User: A phenylalanine stands out among the mostly aliphatic strand residues at my site on 6-phosphogluconolactonase from Ktedonospora formicarum. How does a 94-residue minibinder meet it?

Target: MAFHPLRPQFAVACELDNTVLIYDYTTEAGHVELLQVLETVPVHAPENAVADIHFDSAGERLYVSNRGHNSIAVFVIGPDGRWQRLATESSGGNWPRHFAVAPDGRFLLVANQYSGEVTVLPVVEGTRALGEPMTSVTVPGASCVQLIS

Starting binder: RRRRLRVRLVSLFRKDDPAAEQFAPFDAAFRELLARGEVEVPFEFELDLDENGNPVSFNPEPAIPPGSTVEVDDDGNVWVIDADGNRRLLARVR

Backbone model:
């Protein structure tokens, strides 16, 4: 689950359904309303399991990792406050269990558990959304990644 | 001088995981933990950035200092204790 940094919204990743649920909420009434159901993969992927979910700090992008399909789904918010999948890009490895978004939003660090590396993926403009890995480090069994400072 | 981000990582290993055979800095203790269940191994790296904030390269975690000892606590956690007595978690059973 991830909370939007600026809007009264949160997102839930559904591991076995390959979906993300976008909810609106109110802080006063505790009401929760389902706004959108989004697919994390462009095609049926029976061996896929959704893993990690994060907004960027600007609240303009939502990222979701796909284990099996081995991709990062990238969603963008439109002027109407609704989300659309912009792209589904390679994670740079196998089994992207966890990732971190840089504080400035300009790159992701992705822990690819089965290929045993952390890849650094640049955020790019246009239809690609993420570029080729800028650098990587071998970490056998990489499963969690956090930026500390 | 150089711009850096600190990165905390956790590796997860299972008994039959091929990657576990490549990672044995505390061979006997690590194998015993794998027999009990899934093993978590924490790491820290630094990510070097250029003057524009773009990622350049990772720097690995420093080696275990000479004179360090390895201890297993009652819960099965593995600790590295340096010559000054400072403890760092090296691995644990999930």

Advisor: That is the target's Phe107, contacted by binder Leu5, Leu47 and Pro55. The binder's first strand also pairs with the target's backbone between Gly141 and Ile148. All structures here are computed, so every effect on binding is a prediction.

User: What does p.Pro42Glu do to the binder?

Advisor: It ranks better and becomes the working design. Neither residue at this second-strand position holds a steady target contact, so the interface offers no explanation. Glutamate may suit the strand better because it restores the backbone NH that proline lacks.

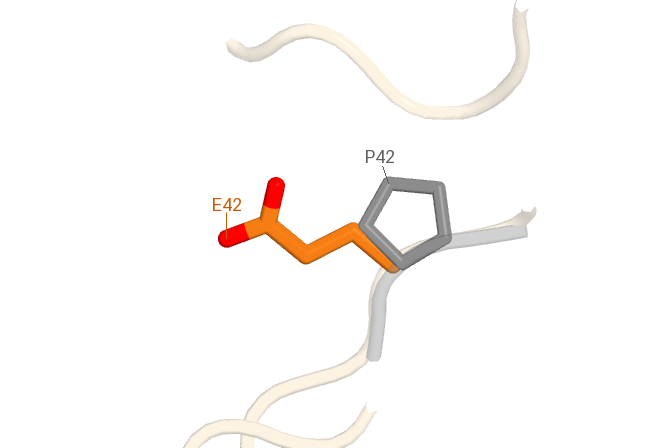
The p.Pro42Glu edit, old side chain gray and new orange, with no target residue (blue in other close-ups) near enough to draw. In every panel, a dashed line is a polar contact in that particular model; the description keeps to bonds found in a majority of the models.

User: How about p.Leu5Gly+p.Val10Phe+p.Leu47Glu+p.Ser57Thr?

Advisor: This mutant scores far below the working design and has no reliable placement on the target. It gives up both leucines against target Phe107, one for glycine and one for a charge, and adds bulk where Val10 meets target Cys144. Ser57 only grazes the target. Lost hydrophobic packing is a plausible cause.

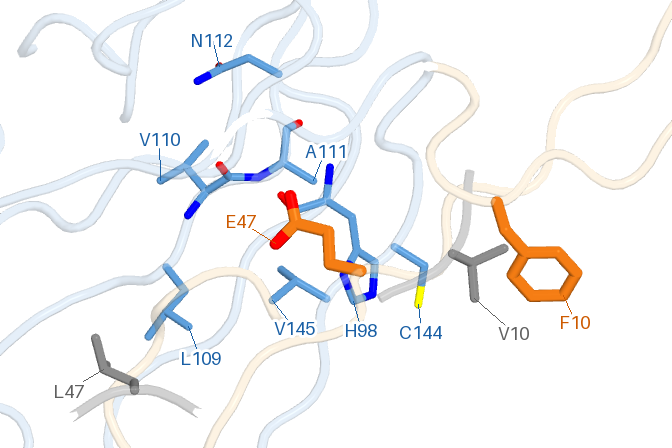
The p.Val10Phe and p.Leu47Glu edits, overlaid on the earlier pose, near target Leu109, Cys144 and Val145.

User: And p.Leu9Ala+p.Ser11Arg+p.Pro55Lys+p.Arg92Lys?

Advisor: Predicted affinity is far lower, and the pose is uncertain. In the working design, Leu9 rests on target Val145, Ser11 hydrogen-bonds to the target's Pro140 backbone, and the loop residue Pro55 covers target Phe107, Val120 and Met134. Alanine may leave a gap, and lysine brings charge to a greasy patch. Arg92 has no steady contact.

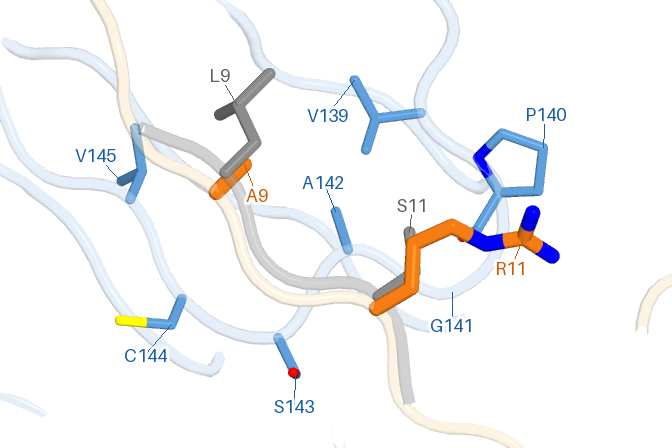
The p.Ser11Arg and p.Leu9Ala edits beside target Pro140, Gly141 and Val145.

User: What comes of p.Ala83Pro?

Advisor: It ranks about the same and is not kept. This loop position makes no lasting target contact with either side chain.

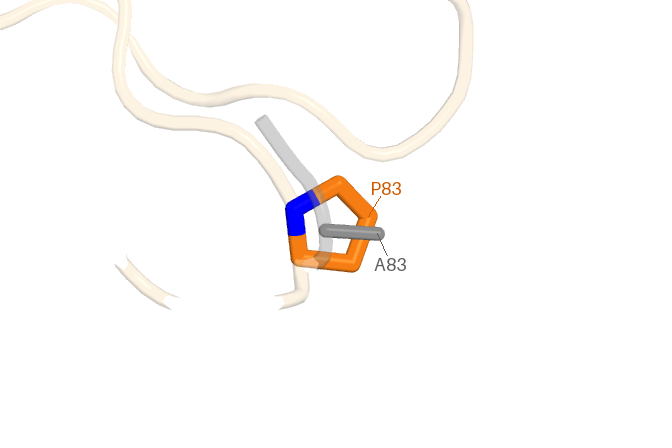
The p.Ala83Pro edit, with no target residue close enough to show.

User: How does p.Arg8Met+p.Leu12Ile+p.Phe13Leu+p.Pro60Leu compare?

Advisor: It is inferior by the score, although the contacts change little. Met8 preserves the pairing with target Gln146 and the packing on Ile148, while Leu13 and Leu60 still reach target Pro140 and Val137, respectively. Ile12 gains packing and a backbone hydrogen bond at target Ser143, as binder Val10 loses one there. These shifts do not clearly explain the drop.

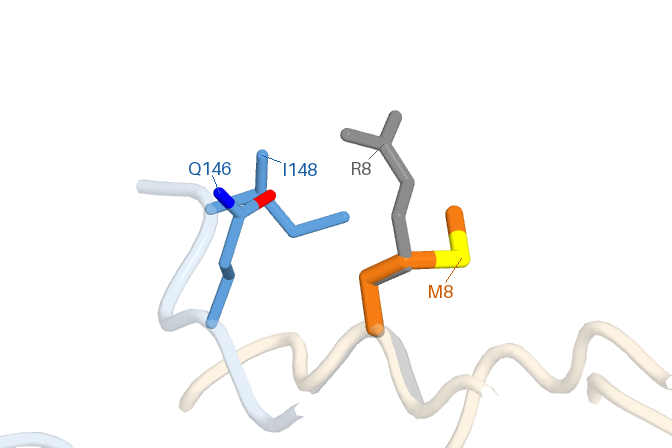
The p.Arg8Met edit next to target Gln146 and Ile148.

User: What about p.Glu61Leu?

Advisor: Predicted affinity is essentially unchanged, so the working design stays. Neither loop residue touches the target steadily. Elsewhere, binder Asn54 gains packing on target Met134 and binder Val56 a backbone hydrogen bond to target Thr135, without evident benefit.

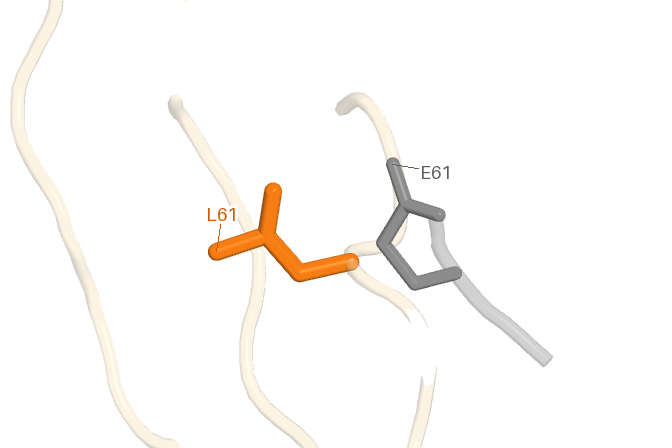
The p.Glu61Leu edit, with no target residue in drawing range.

User: Where does p.Leu5Phe+p.Ser11Arg+p.Leu12Ser+p.Gln22Leu land?

Advisor: It ranks far worse. Phe5 reaches more of the target, adding Pro103 and Ser149, and Arg11 keeps the hydrogen bond to target Pro140. But Ser12 trades backbone pairing with target Gly141 for a bond to Ser143, and binder positions 13 and 22 both lose their packing on Pro140. A looser hold on this target loop may outweigh the gains.

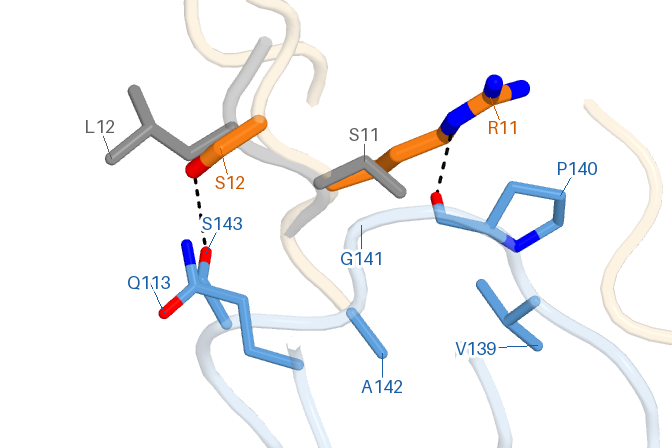
The p.Ser11Arg and p.Leu12Ser edits by target Pro140, Gly141 and Ser143.

User: What happens with p.Leu12Trp+p.Phe13Arg+p.Phe45His+p.Pro55Glu?

Advisor: The mutant is predicted to diminish binding greatly, and no dependable pose emerges. Polar or charged side chains replace Phe13 on target Pro140, Phe45 on target Val137 and Pro55 on the Phe107 patch, probably a poor match for these nonpolar surfaces. Tryptophan may also crowd the pairing with target Gly141.

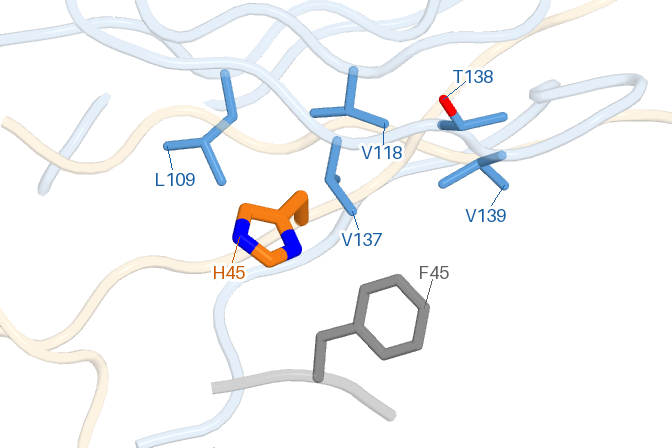
The p.Phe45His edit, superimposed on the earlier pose, near target Val118, Val137 and Val139.

User: And p.Arg6Glu+p.Gly53Glu+p.Asn54Leu+p.Pro55Ala?

Advisor: It is far inferior by the score, with its position on the target unresolved. Arg6 normally pairs with target Ile148 and lies against it, while Gly53 only skims the surface. Leucine cannot reproduce the side-chain hydrogen bonding of Asn54, which bonds to target Arg106, and alanine offers less than Pro55 to the hydrophobic patch. Any of these edits could contribute.

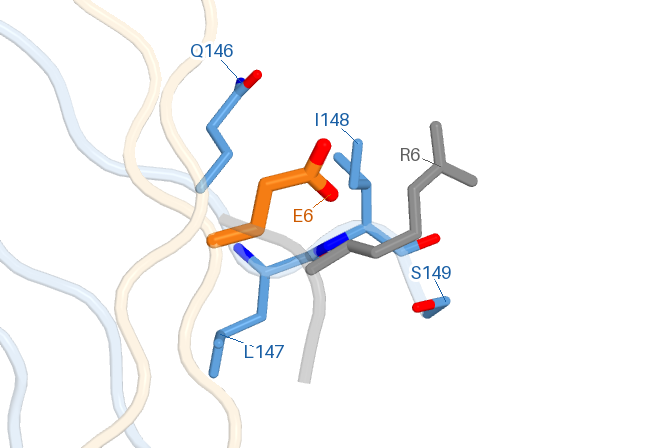
The p.Arg6Glu edit, placed on the earlier pose, alongside target Gln146, Ile148 and Ser149.

User: How does p.Ala19Val+p.Phe45Tyr+p.Gly53Asp+p.Phe58Leu fare?

Advisor: It scores about level with the working design and is set aside. Val19 makes fuller contact with target Pro140, and Tyr45 extends from target Val137 to Val139. Leu58 keeps Val137 and finds Val118, but lets go of Val120, Thr135 and Ser136. Asp53 remains peripheral, and binder Leu5 slips off target Phe107. Gains and losses may cancel.

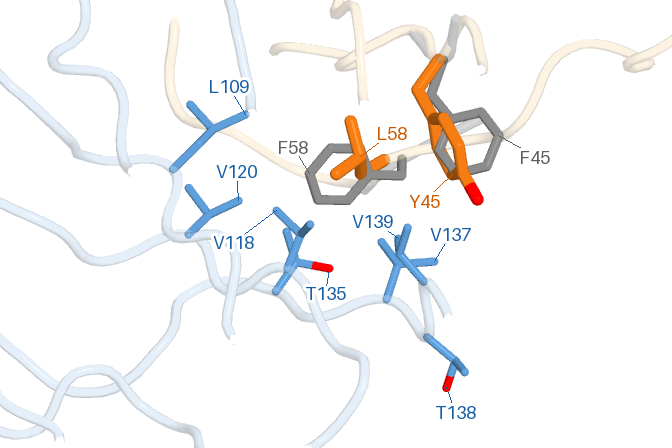
The p.Phe58Leu and p.Phe45Tyr edits among target Val118, Val120, Val137 and Val139.

User: What of p.Leu5Ile+p.Leu12Gln+p.Glu44Lys+p.Leu47Phe?

Advisor: It ranks far worse, and its docking is uncertain. Both leucines against target Phe107 change shape, position 12 turns polar beside target Gly141, and the charge reverses where Glu44 touches target Ile148. Staying hydrophobic at positions 5 and 47 does not protect this combination, though the responsible edit is unknown.

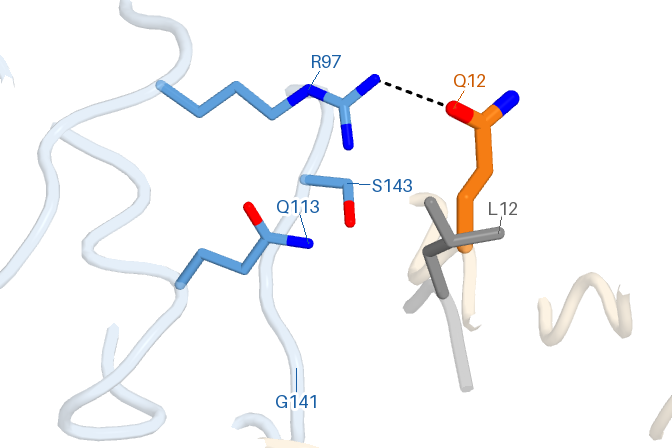
The p.Leu12Gln edit near target Arg97, Gln113, Gly141 and Ser143.

User: What does p.Asp27Val+p.Phe30Leu+p.Gly53Asp+p.Val56Ser give?

Advisor: It is predicted to boost binding and becomes the working design. Ser56 forms a backbone hydrogen bond to target Thr135, which Val56 only brushes. Asp53 just grazes target Arg106, and helix positions 27 and 30 have no steady contact before or after. Binder Leu9 gains target Ala142 and Leu12 gains backbone bonds to target Gln113 and Ser143, while Val10 loses a bond to Ser143 and its packing on Cys144.

The first strand may be seated better, but no single edit earns the credit. Both Asp53 and the Thr135 bond also occur in earlier mutants that show no gain.

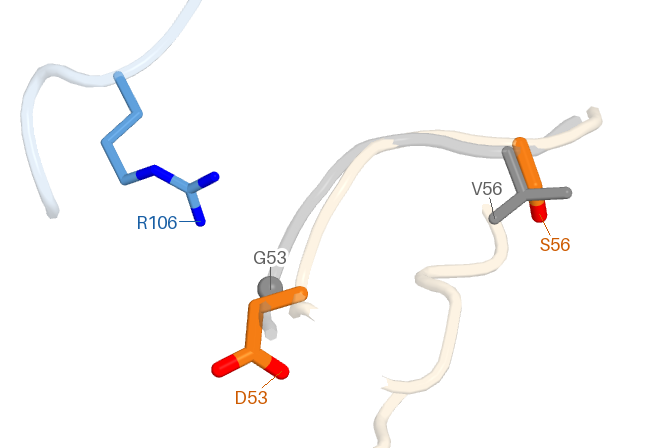
The p.Gly53Asp and p.Val56Ser edits with target Arg106.

User: From there, what about p.Asp17Thr+p.Pro18Leu+p.Gln22Glu+p.Asn54Asp?

Advisor: Predicted affinity is much lower, with no trustworthy pose. Among these loop residues, Asp17 and Gln22 touch the target lightly, Pro18 lies against target Tyr114, and Asn54 bonds to target Arg106 and rests on Met134. Aspartate might seem suited to arginine, but any benefit is invisible here. Altered loop shapes are one possible cause.

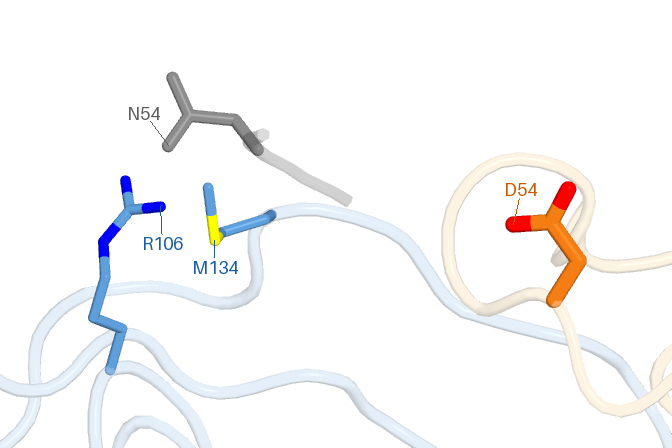
The p.Asn54Asp edit, laid over the earlier pose, by target Arg106 and Met134.

User: And p.Phe13Tyr+p.Pro18Val+p.Phe23Leu+p.Glu61Val?

Advisor: It scores below the working design. Tyr13 keeps target Pro140 but loses Gly141. Val18 leaves target Tyr114, Leu23 drops the contacts of Phe23 with target Gly116, Thr138 and Pro140, and Val61 misses target Val137, which Glu61 now touches. The recent gains at binder Leu9 and Leu12 vanish, although Val10 recovers its contacts and Arg8 adds a bond to target Gln146. Thinner coverage around the Pro140 loop probably contributes.

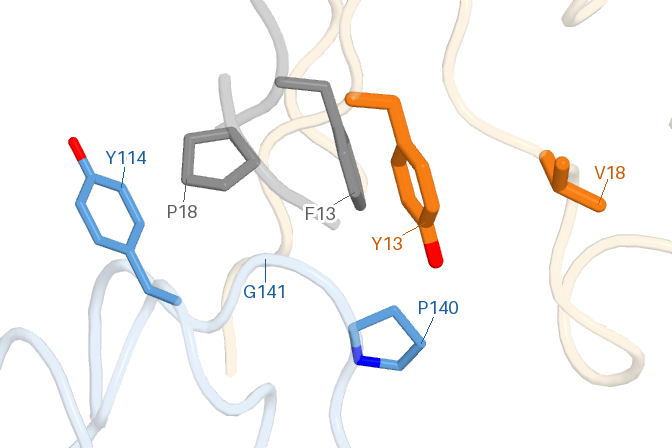
The p.Phe13Tyr and p.Pro18Val edits near target Tyr114, Pro140 and Gly141.

User: How does p.Leu5Tyr+p.Arg14Ala+p.Phe23Leu+p.Pro55Glu turn out?

Advisor: It ranks far worse and finds no convincing pose. Removing Arg14 should relieve repulsion from target Arg97, but the mutant also alters Leu5 and Pro55 on target Phe107 and shrinks Phe23 beside target Pro140. Disrupted packing may mask any electrostatic benefit.

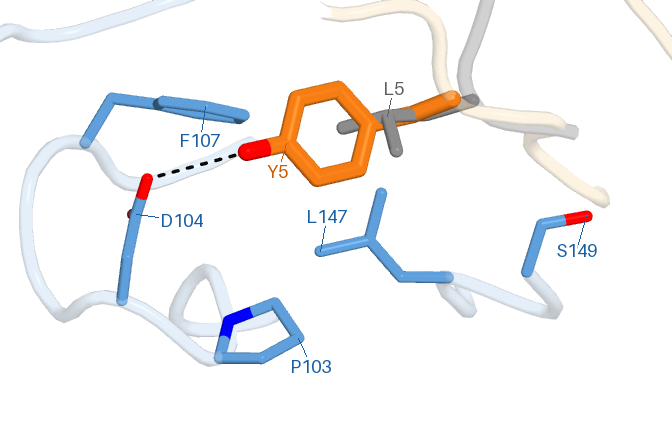
The p.Leu5Tyr edit among target Pro103, Phe107 and Leu147.

User: Which design is best overall?

Advisor: The one carrying p.Asp27Val+p.Phe30Leu+p.Pro42Glu+p.Gly53Asp+p.Val56Ser. It ranks far better than the start, with a confidently predicted interface.

Its sequence: RRRRLRVRLVSLFRKDDPAAEQFAPFVAALRELLARGEVEVEFEFELDLDENDNPSSFNPEPAIPPGSTVEVDDDGNVWVIDADGNRRLLARVR

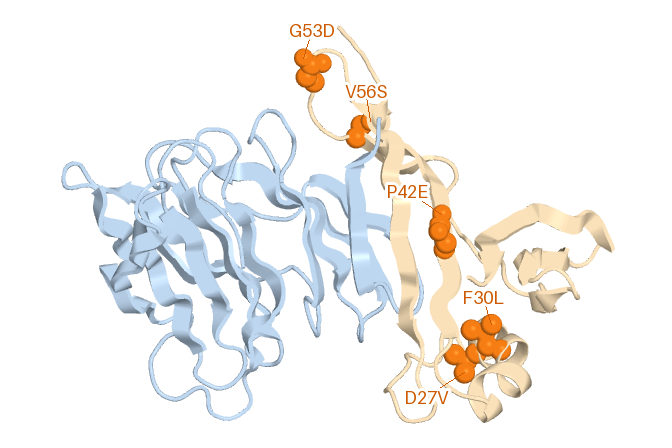
The final complex, target pale blue and binder pale orange, with side chains that differ from the start as orange spheres.

User: So what does this target want from a binder?

Advisor: The predictions favor a strand that pairs through binder positions 6, 8, 10 and 12 with the target backbone from Ile148 back to Gly141, surrounded by nonpolar packing. Leu5, Leu47 and Pro55 cover target Phe107, and Leu9 fits against target Val118 and Val145. Aromatic rings at binder positions 13, 23 and 26 meet target Pro140, while those at 43, 45 and 58 cover target Val137 and Val139. Tyr45 and Leu58 appear tolerable within one combination. Small polar residues suit the edges, with Ser11 bonding to target Pro140 and Asn54 to target Arg106.

The predictions disfavor charge on the hydrophobic patches and reduced coverage of the Pro140 loop. Every mutant replacing Leu5, Leu12, Phe13 or Pro55 ranks worse, but each carries other edits too, so these are positions to treat cautiously, with their individual importance unproven.